Target, an HPr family phosphocarrier protein from Paenibacillaceae: MQKTYQVMSMSGIHARPAQKIAEVAQKYAEEVHLVKGGQMYNAKSLLMILSMGVRYKEEITVIATGEGSELIINEIGNLLCNK

Starting design, an 83-residue minibinder: SEEEEEEEEEEVEEELEALERLEEAVVEYAKEIYERYMRRAKREGLPPEEVERFLRRLNRALWAILNIINEMEREVRRRRRRR

Predicted starting complex, target first:
């Protein structure tokens, strides 16, 4: 399952949102990925999230499979949209 | 006195701002280390297992440092309430 979100934080993804995304992703047993510009990043890796260089209004796709994938995608999407 | 309370509050704010700058610097250096390593890894054709090991260690270090900074911020904030 996947959903695409637009980052609405003027500063992009800073350390705290990135930590929260990684924490949420790490609780999920299956893989979780973020996609920017056709490149995949492991959402469980704080370093990879920060290395993405996400900017204001960029579109990020969240990909997860398996049981609970919709809930994890929505939670990460809320963090990406600063909700 | 009111002057002592204002001075203490200014000190807390200055310490919190310094910790925020430290957090930002740590993230920037971690990103630079990551980028330089990945360029070398590509240039030299480093084994995937070696690359994964390095990145795992860098990510673990970054996570630990950011958690410590968050703990220090909490201690500074508690100073206002413990007078």
């Amino acid at each position: 399952m996947q959903k695409t979100y637009q980052v609405m934080s003027m500063s992009g993804i800073h350390a705290r949102p990135a930590q929260k995304i990684a924490e949420v992703a790490q609780k999920y047993a299956e893989e979780v990925h973020l996609v920017k510009g056709g490149q995949m990043y492991n959402a469980k890796s704080l370093l990879m999230i920060l290395s993405m260089g996400v900017r204001y209004k960029e579109e990020i796709t969240v990909i997860a499979t398996g049981e609970g994938s919709e809930l994890i995608i929505n939670e990460i999407g809320n963090l990406l949209c600063n909700k | 006195s009111e002057e002592e309370e204002e001075e203490e509050e200014e000190e807390v704010e200055e310490e919190l701002e310094a910790l925020e700058r430290l957090e930002e610097a740590v993230v920037e250096y971690a990103k630079e280390i990551y980028e330089r390593y990945m360029r070398r890894a590509k240039r030299e054709g480093l084994p995937p297992e070696e690359v994964e090991r390095f990145l795992r260690r860098l990510n673990r270090a970054l996570w630990a440092i950011l958690n410590i900074i968050n703990e220090m911020e909490r201690e500074v904030r508690r100073r206002r309430r413990r007078r």

The site on the target has two neighbouring parts. One is a largely hydrophobic helical patch of L46, L47, M48, L50 and S51, preceded by S45 in a loop. The other is more polar, with H14 in a loop followed by A15, R16, Q19, A22, E23 and Q26 along a helix. Every structure and binding outcome here comes from computation, not from experiment.

The starting binder meets this site with two helices. From helix 1, binder E23 rests on target A15, V27 on L50, and Y34 on L47 and S51. From helix 2, binder L58 and L62 cover target L47, with L62 also reaching L46, and binder N59 hydrogen-bonds to the backbone of both target leucines. Binder W63 lies across target Q19, A22, E23 and L46, while binder L66 and N67 both meet Q19. Target R16 forms a salt bridge with binder E73 and sits near the like charge of binder R77.

Each trial makes one or more substitutions in the binder and is compared with the reference, meaning the best design so far. At the outset, this is the starting design.

Trial 1, K31E/L66F, is predicted to be harmless, scoring about level with the reference, which stays in place. Binder position 31 only grazes target L50, whether it holds lysine or glutamate. At position 66, leucine touches target Q19, and the larger phenylalanine also reaches A15 and L46. Nearby contacts shift both ways: binder E23 gains a hydrogen bond to target Q19 while binder N67 loses one, and binder L62 comes away from target L46. The gains and losses may simply cancel.

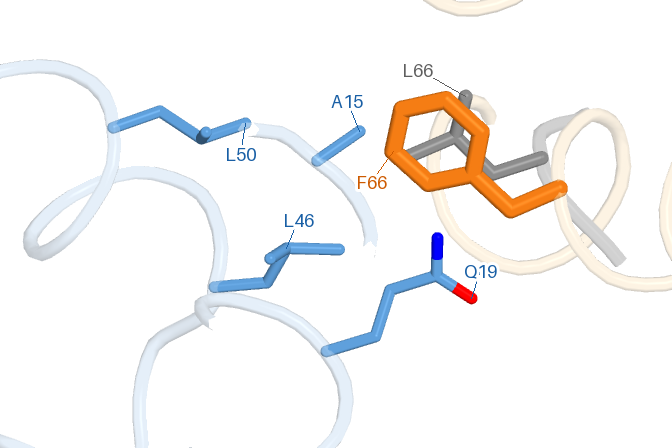
L66F is shown with the old side chain in gray, the new one in orange, and target A15, Q19, L46 and L50 in blue. Each close-up shows one of several predicted models, with close polar atoms joined by dashes; the text counts only contacts that most of the models share.

Trial 2, E20D, scores about the same as the reference and is not kept. Neither the glutamate nor the shorter aspartate makes a lasting contact with the target from this helix 1 position. Binder K31 settles against target L50, to no evident benefit. Keeping the charge on a side chain that is not engaged plausibly leaves little to gain or lose.

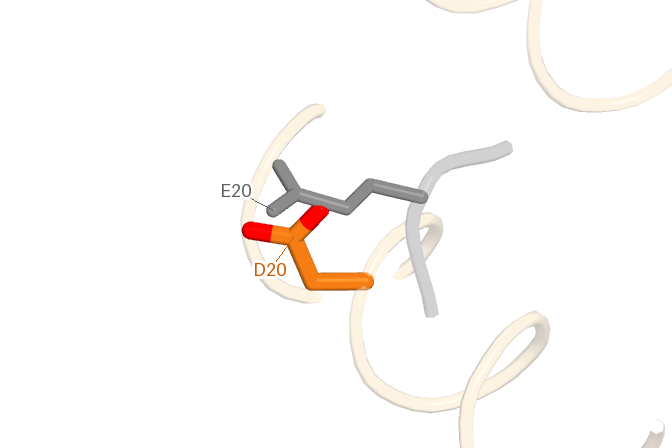
E20D is shown on the binder, with no target residue near enough to be drawn.

In trial 3, V27R/R77E scores below the reference. Binder V27 normally lies against target L50, and binder R77 is close to target R16. The variant cannot be placed reliably on the target, so its contacts are unknown. Reversing the charge at 77 should in principle relieve a repulsion, which casts suspicion on the long, charged arginine beside L50, but the two substitutions are not tested apart.

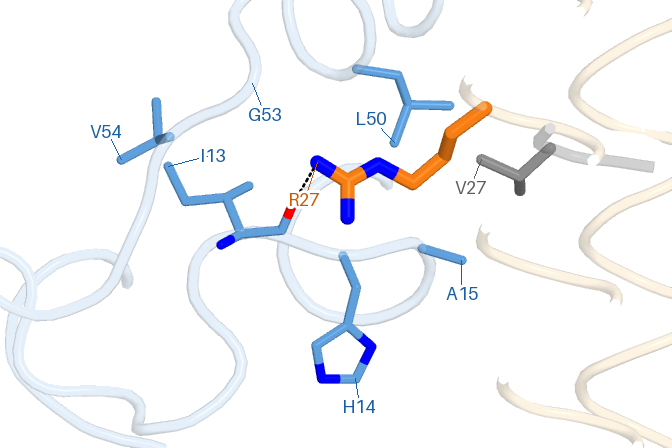
V27R is shown with nearby target residues, including H14, A15, L50 and V54.

Trial 4, E73I, is predicted to be harmless but no improvement, so the reference stands. The salt bridge from binder E73 to target R16 gives way to a glancing touch from isoleucine. This ion pair seems to contribute little, as is common where water competes for exposed charges.

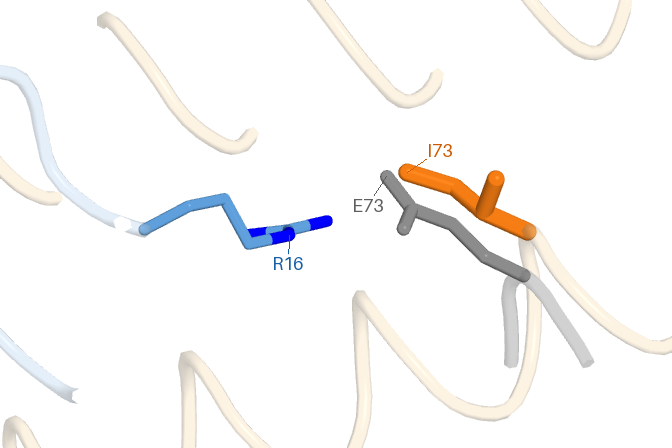
E73I is shown beside target R16.

Trial 5 combines Y34L/N59Q/L66Q and is predicted to be harmful. In the reference, binder Y34 covers target L47 and S51, binder N59 bonds to the backbone of target L46 and L47, and binder L66 leans on target Q19. No dependable binding arrangement emerges for the variant. Backbone hydrogen bonds need precise geometry, so the extra methylene of Q59 could spoil them, although the changes in packing at 34 and 66 could matter as much.

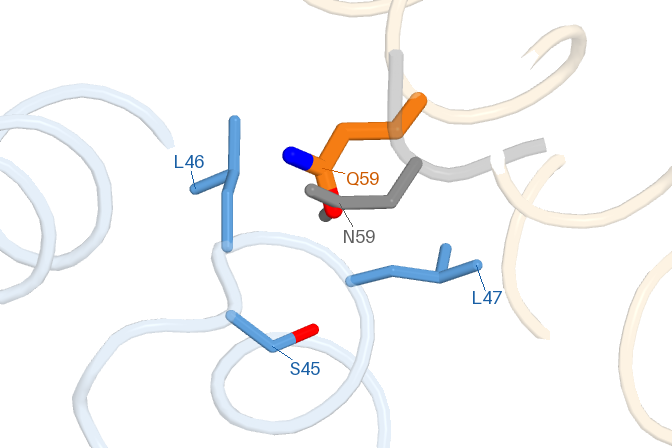
N59Q is shown with target S45, L46 and L47.

With L62M/N67D, trial 6 scores below the reference. Binder L62 sits on target L46 and L47, and binder N67 hydrogen-bonds to target Q19; where their replacements would sit is uncertain. Methionine is more flexible than leucine, and aspartate exchanges an amide's hydrogen-bond donor for a negative charge. Either difference could account for the drop.

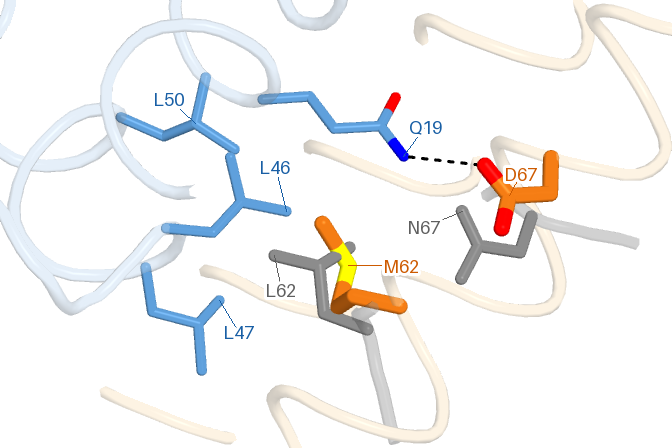
L62M/N67D is shown with target Q19, L46, L47 and L50.

Trial 7, L55I/L58F, is predicted to be harmful. Both helix 2 leucines face target L47, with L58 packed against it and L55 just brushing it. The replacements are still hydrophobic, yet the variant has no well-defined position on the target. Shape may therefore matter here: a phenyl ring could crowd L47, and the beta-branched isoleucine is less suited to a helix than leucine.

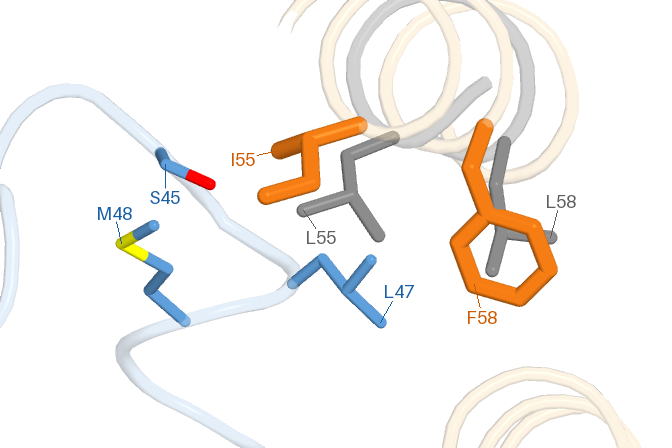
L55I/L58F is overlaid on the reference pose, next to target S45, L47 and M48.

In trial 8, Y34D/L66I scores below the reference. The substitutions replace the binder tyrosine that lies on target L47 and S51 and the binder leucine that meets target Q19. The modelled complex is too uncertain to show new contacts. A short, charged aspartate looks like a poor partner for L47, though a cost from isoleucine at 66 cannot be excluded.

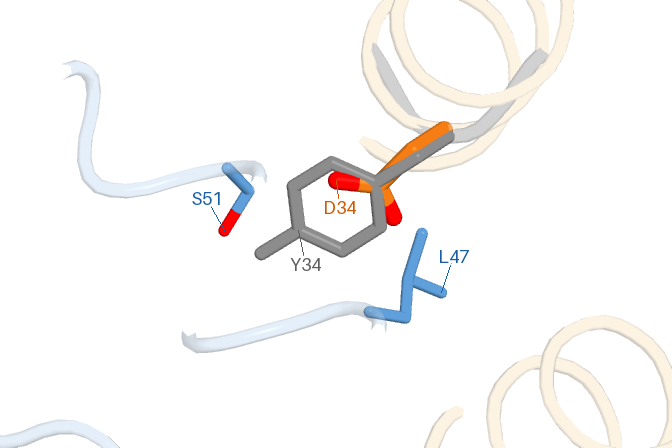
Y34D is overlaid on the reference pose, with target L47 and S51.

Trial 9, K31L/R83Q, scores far above the reference. Where binder K31 only skims target L50, L31 packs against both L50 and S51. Binder position 83, in the terminal loop, has no stable contact with the target before or after. The contacts thus point to K31L, which swaps a charge for a nonpolar side chain beside the hydrophobic patch, although no variant isolates it. Both substitutions are carried forward in the new reference.

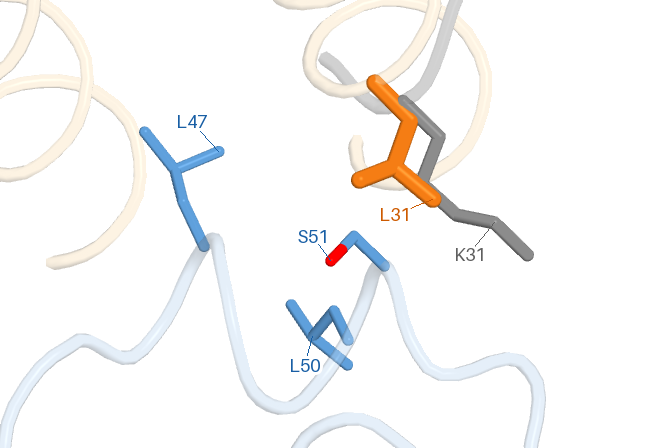
K31L is shown with target L47, L50 and S51.

Trial 10, E23K/L66Q, is predicted to be very harmful. In the current reference, binder E23 and L66 both touch target A15, and L66 also touches target Q19. The variant yields no trustworthy complex. Lysine may bring an unwelcome positive charge near target R16, while glutamine would make the cover over A15 more polar. L66Q also appears in trial 5, but on both occasions other substitutions obscure its effect.

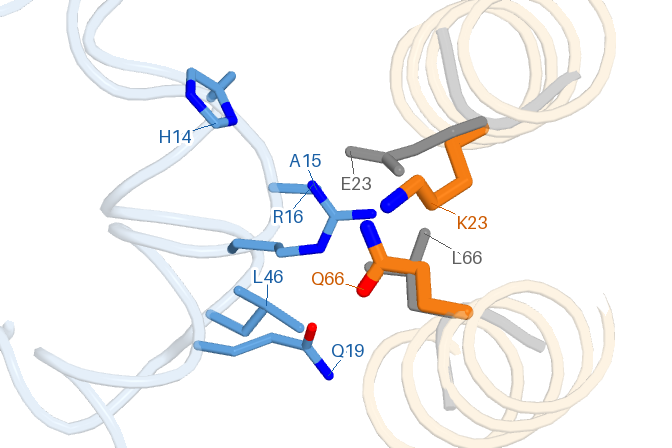
E23K/L66Q is overlaid on the reference pose, near target H14, A15, R16, Q19 and L46.

Trial 11 makes V27W/W63A/E73W and scores far below the reference. The original binder residues contact target L50 from position 27, target Q19, A22, E23 and L46 from position 63, and target R16 from position 73. How the variant would dock is unresolved. Alanine cannot span the surface that W63 covers, and tryptophan may be too bulky at 27. Trial 4 suggests that losing the salt bridge matters little, though it does not test a large ring at 73.

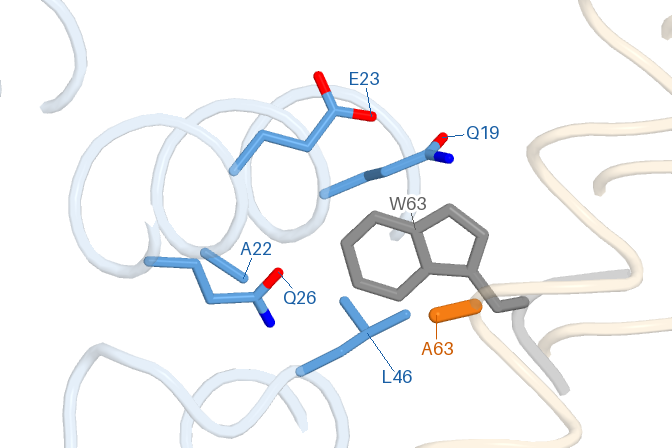
W63A is shown with target Q19, A22, E23, Q26 and L46.

Trial 12, Y34M, is predicted to be helpful and becomes the reference. In the design carrying L31, binder Y34 has only a marginal contact with target S51 and no longer packs against L47. Methionine restores packing on target L47. As a lone substitution it takes the credit, and a likely explanation is that a flexible, nonpolar chain fits beside binder L31 better than a rigid ring does.

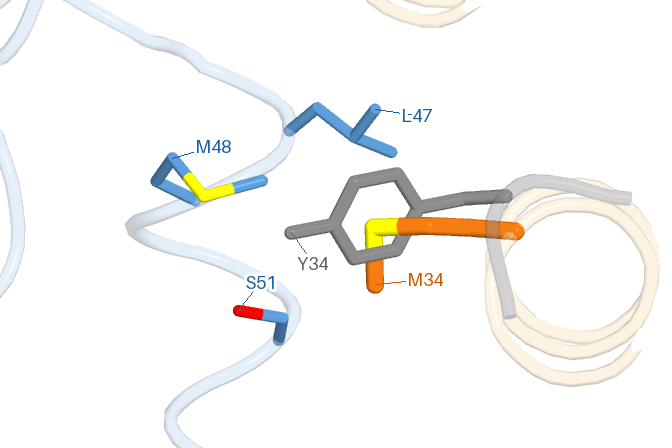
Y34M is shown with target L47, M48 and S51.

In trial 13, L55F/N59K is predicted to be strongly harmful. Binder L55 makes only light contact with target L47, whereas binder N59 packs against that residue and bonds to the backbone of target L46 and L47. The variant's own contacts cannot be read with confidence. Backbone NH groups at the start of a helix generally favor an acceptor such as asparagine's carbonyl, which the lysine side chain lacks. That is a plausible cause, with the added bulk at 55 as another.

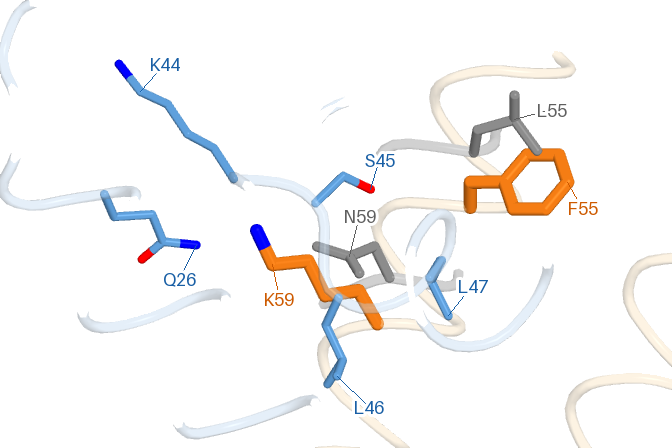
L55F/N59K is shown with target Q26, K44, S45, L46 and L47.

Trial 14, E20D/L66M, scores above the reference, and both substitutions are kept. Binder D20 forms a salt bridge with target R16 that E20 does not make. Binder M66 retains the leucine's contact with target A15 but not the one with Q19. Elsewhere, binder M34 reaches target S51, and binder N59 adds packing and a hydrogen bond to target S45. E20D alone is neutral in trial 2, which might point to methionine, but D20 makes no salt bridge in that earlier design. The gain could come from either substitution or from both.

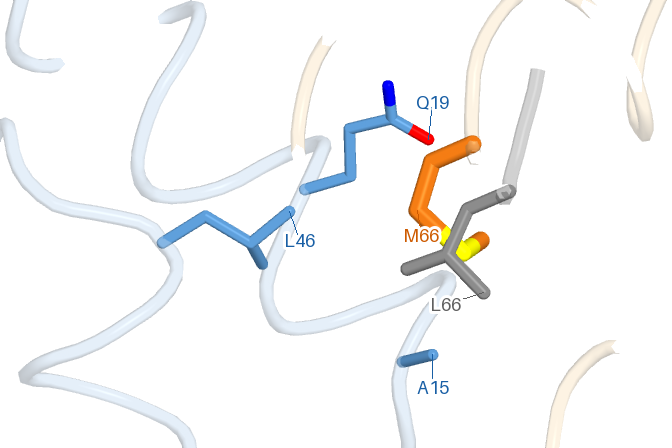
L66M is shown with target A15, Q19 and L46.

With L31D/L62F, trial 15 scores far below the reference. Both binder leucines lie on the hydrophobic patch, L31 against target L50 and S51, and L62 against target L46 and L47. No convincing placement is found for the variant. Aspartate at 31 would remove nonpolar packing and set a charge against the patch, in keeping with the weak contacts that lysine and glutamate make from there. Phenylalanine at 62 may also overfill a space that suits leucine.

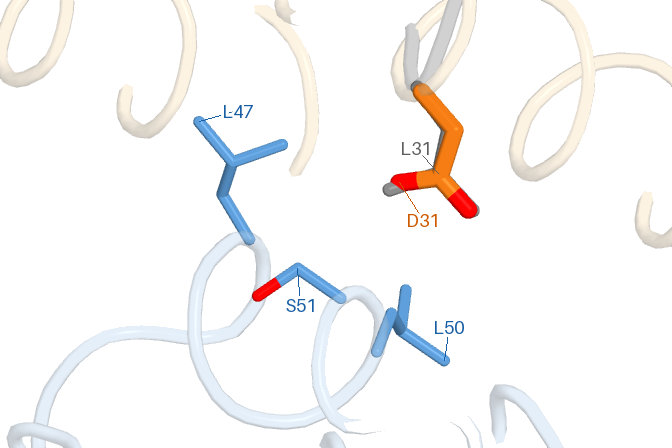
L31D is overlaid on the reference pose, beside target L47, L50 and S51.

Trial 16, E24D/V27A/R80A, is predicted to be helpful, and all three substitutions enter the reference. Binder E24 has no persistent target contact, but D24 hydrogen-bonds to the backbone of target A15. Binder A27 still touches target L50 despite being smaller than valine, and position 80 stays unengaged. Binder E23 trades its packing on target A15 for a hydrogen bond to Q19, binder M66 gains contact with Q19, and binder N59 lets go of target S45. The shorter side chains at 24 and 27 may let helix 1 seat more comfortably, but their individual contributions are unknown.

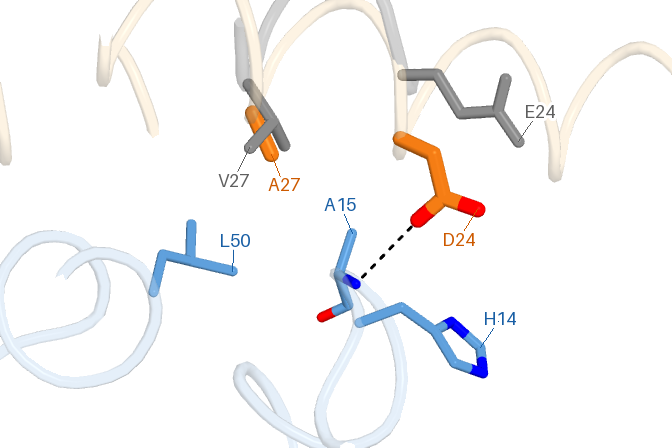
E24D/V27A is shown with target H14, A15 and L50.

The best design overall is the one from trial 16, which carries E20D/E24D/V27A/K31L/Y34M/L66M/R80A/R83Q. It scores far above the starting design, and its interface is predicted with confidence.

Final design: SEEEEEEEEEEVEEELEALDRLEDAVAEYALEIMERYMRRAKREGLPPEEVERFLRRLNRALWAIMNIINEMEREVRRRARRQ

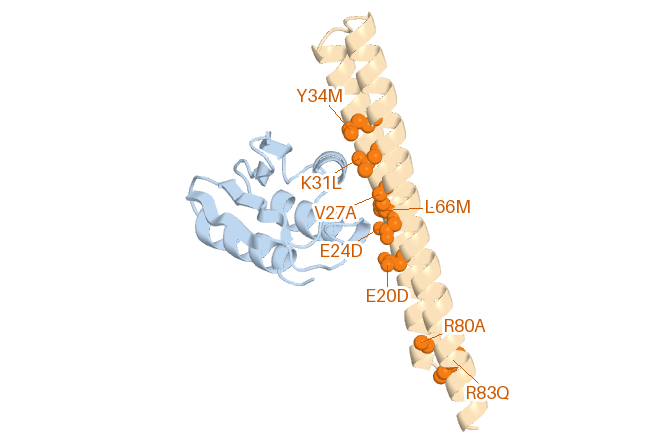
The whole final complex is shown with the target in pale blue, the binder in pale orange, and the side chains that differ from the start as orange spheres.

Against this target, the predictions favor well-fitted aliphatic side chains over the patch formed by target L46, L47, L50 and S51. On binder helix 1, that means a small residue at 27, leucine at 31 and methionine at 34, of which only the methionine is supported by a single-substitution trial. On helix 2, it means keeping the leucines at 55, 58 and 62, asparagine at 59 for the backbone of target L46 and L47, and tryptophan at 63 to bridge the two parts of the site. The case for these helix 2 residues rests on their contacts and on variants that change several positions at once.

On the polar side, the predictions favor a nonpolar residue such as methionine at binder position 66, with polar partners for the target around it. In the final model, binder D20 pairs with target R16, binder D24 bonds to the backbone of target A15, and binder E23 and N70 bond to target Q19. The salt bridge from binder E73 appears dispensable, at least in the starting design.

The changes to avoid, judging from the combinations that score lower, are charges at binder positions 27, 31 or 34, aromatic bulk at 27 or in place of leucines 55, 58 and 62, a longer side chain at 59, a small one at 63, and glutamine at 66.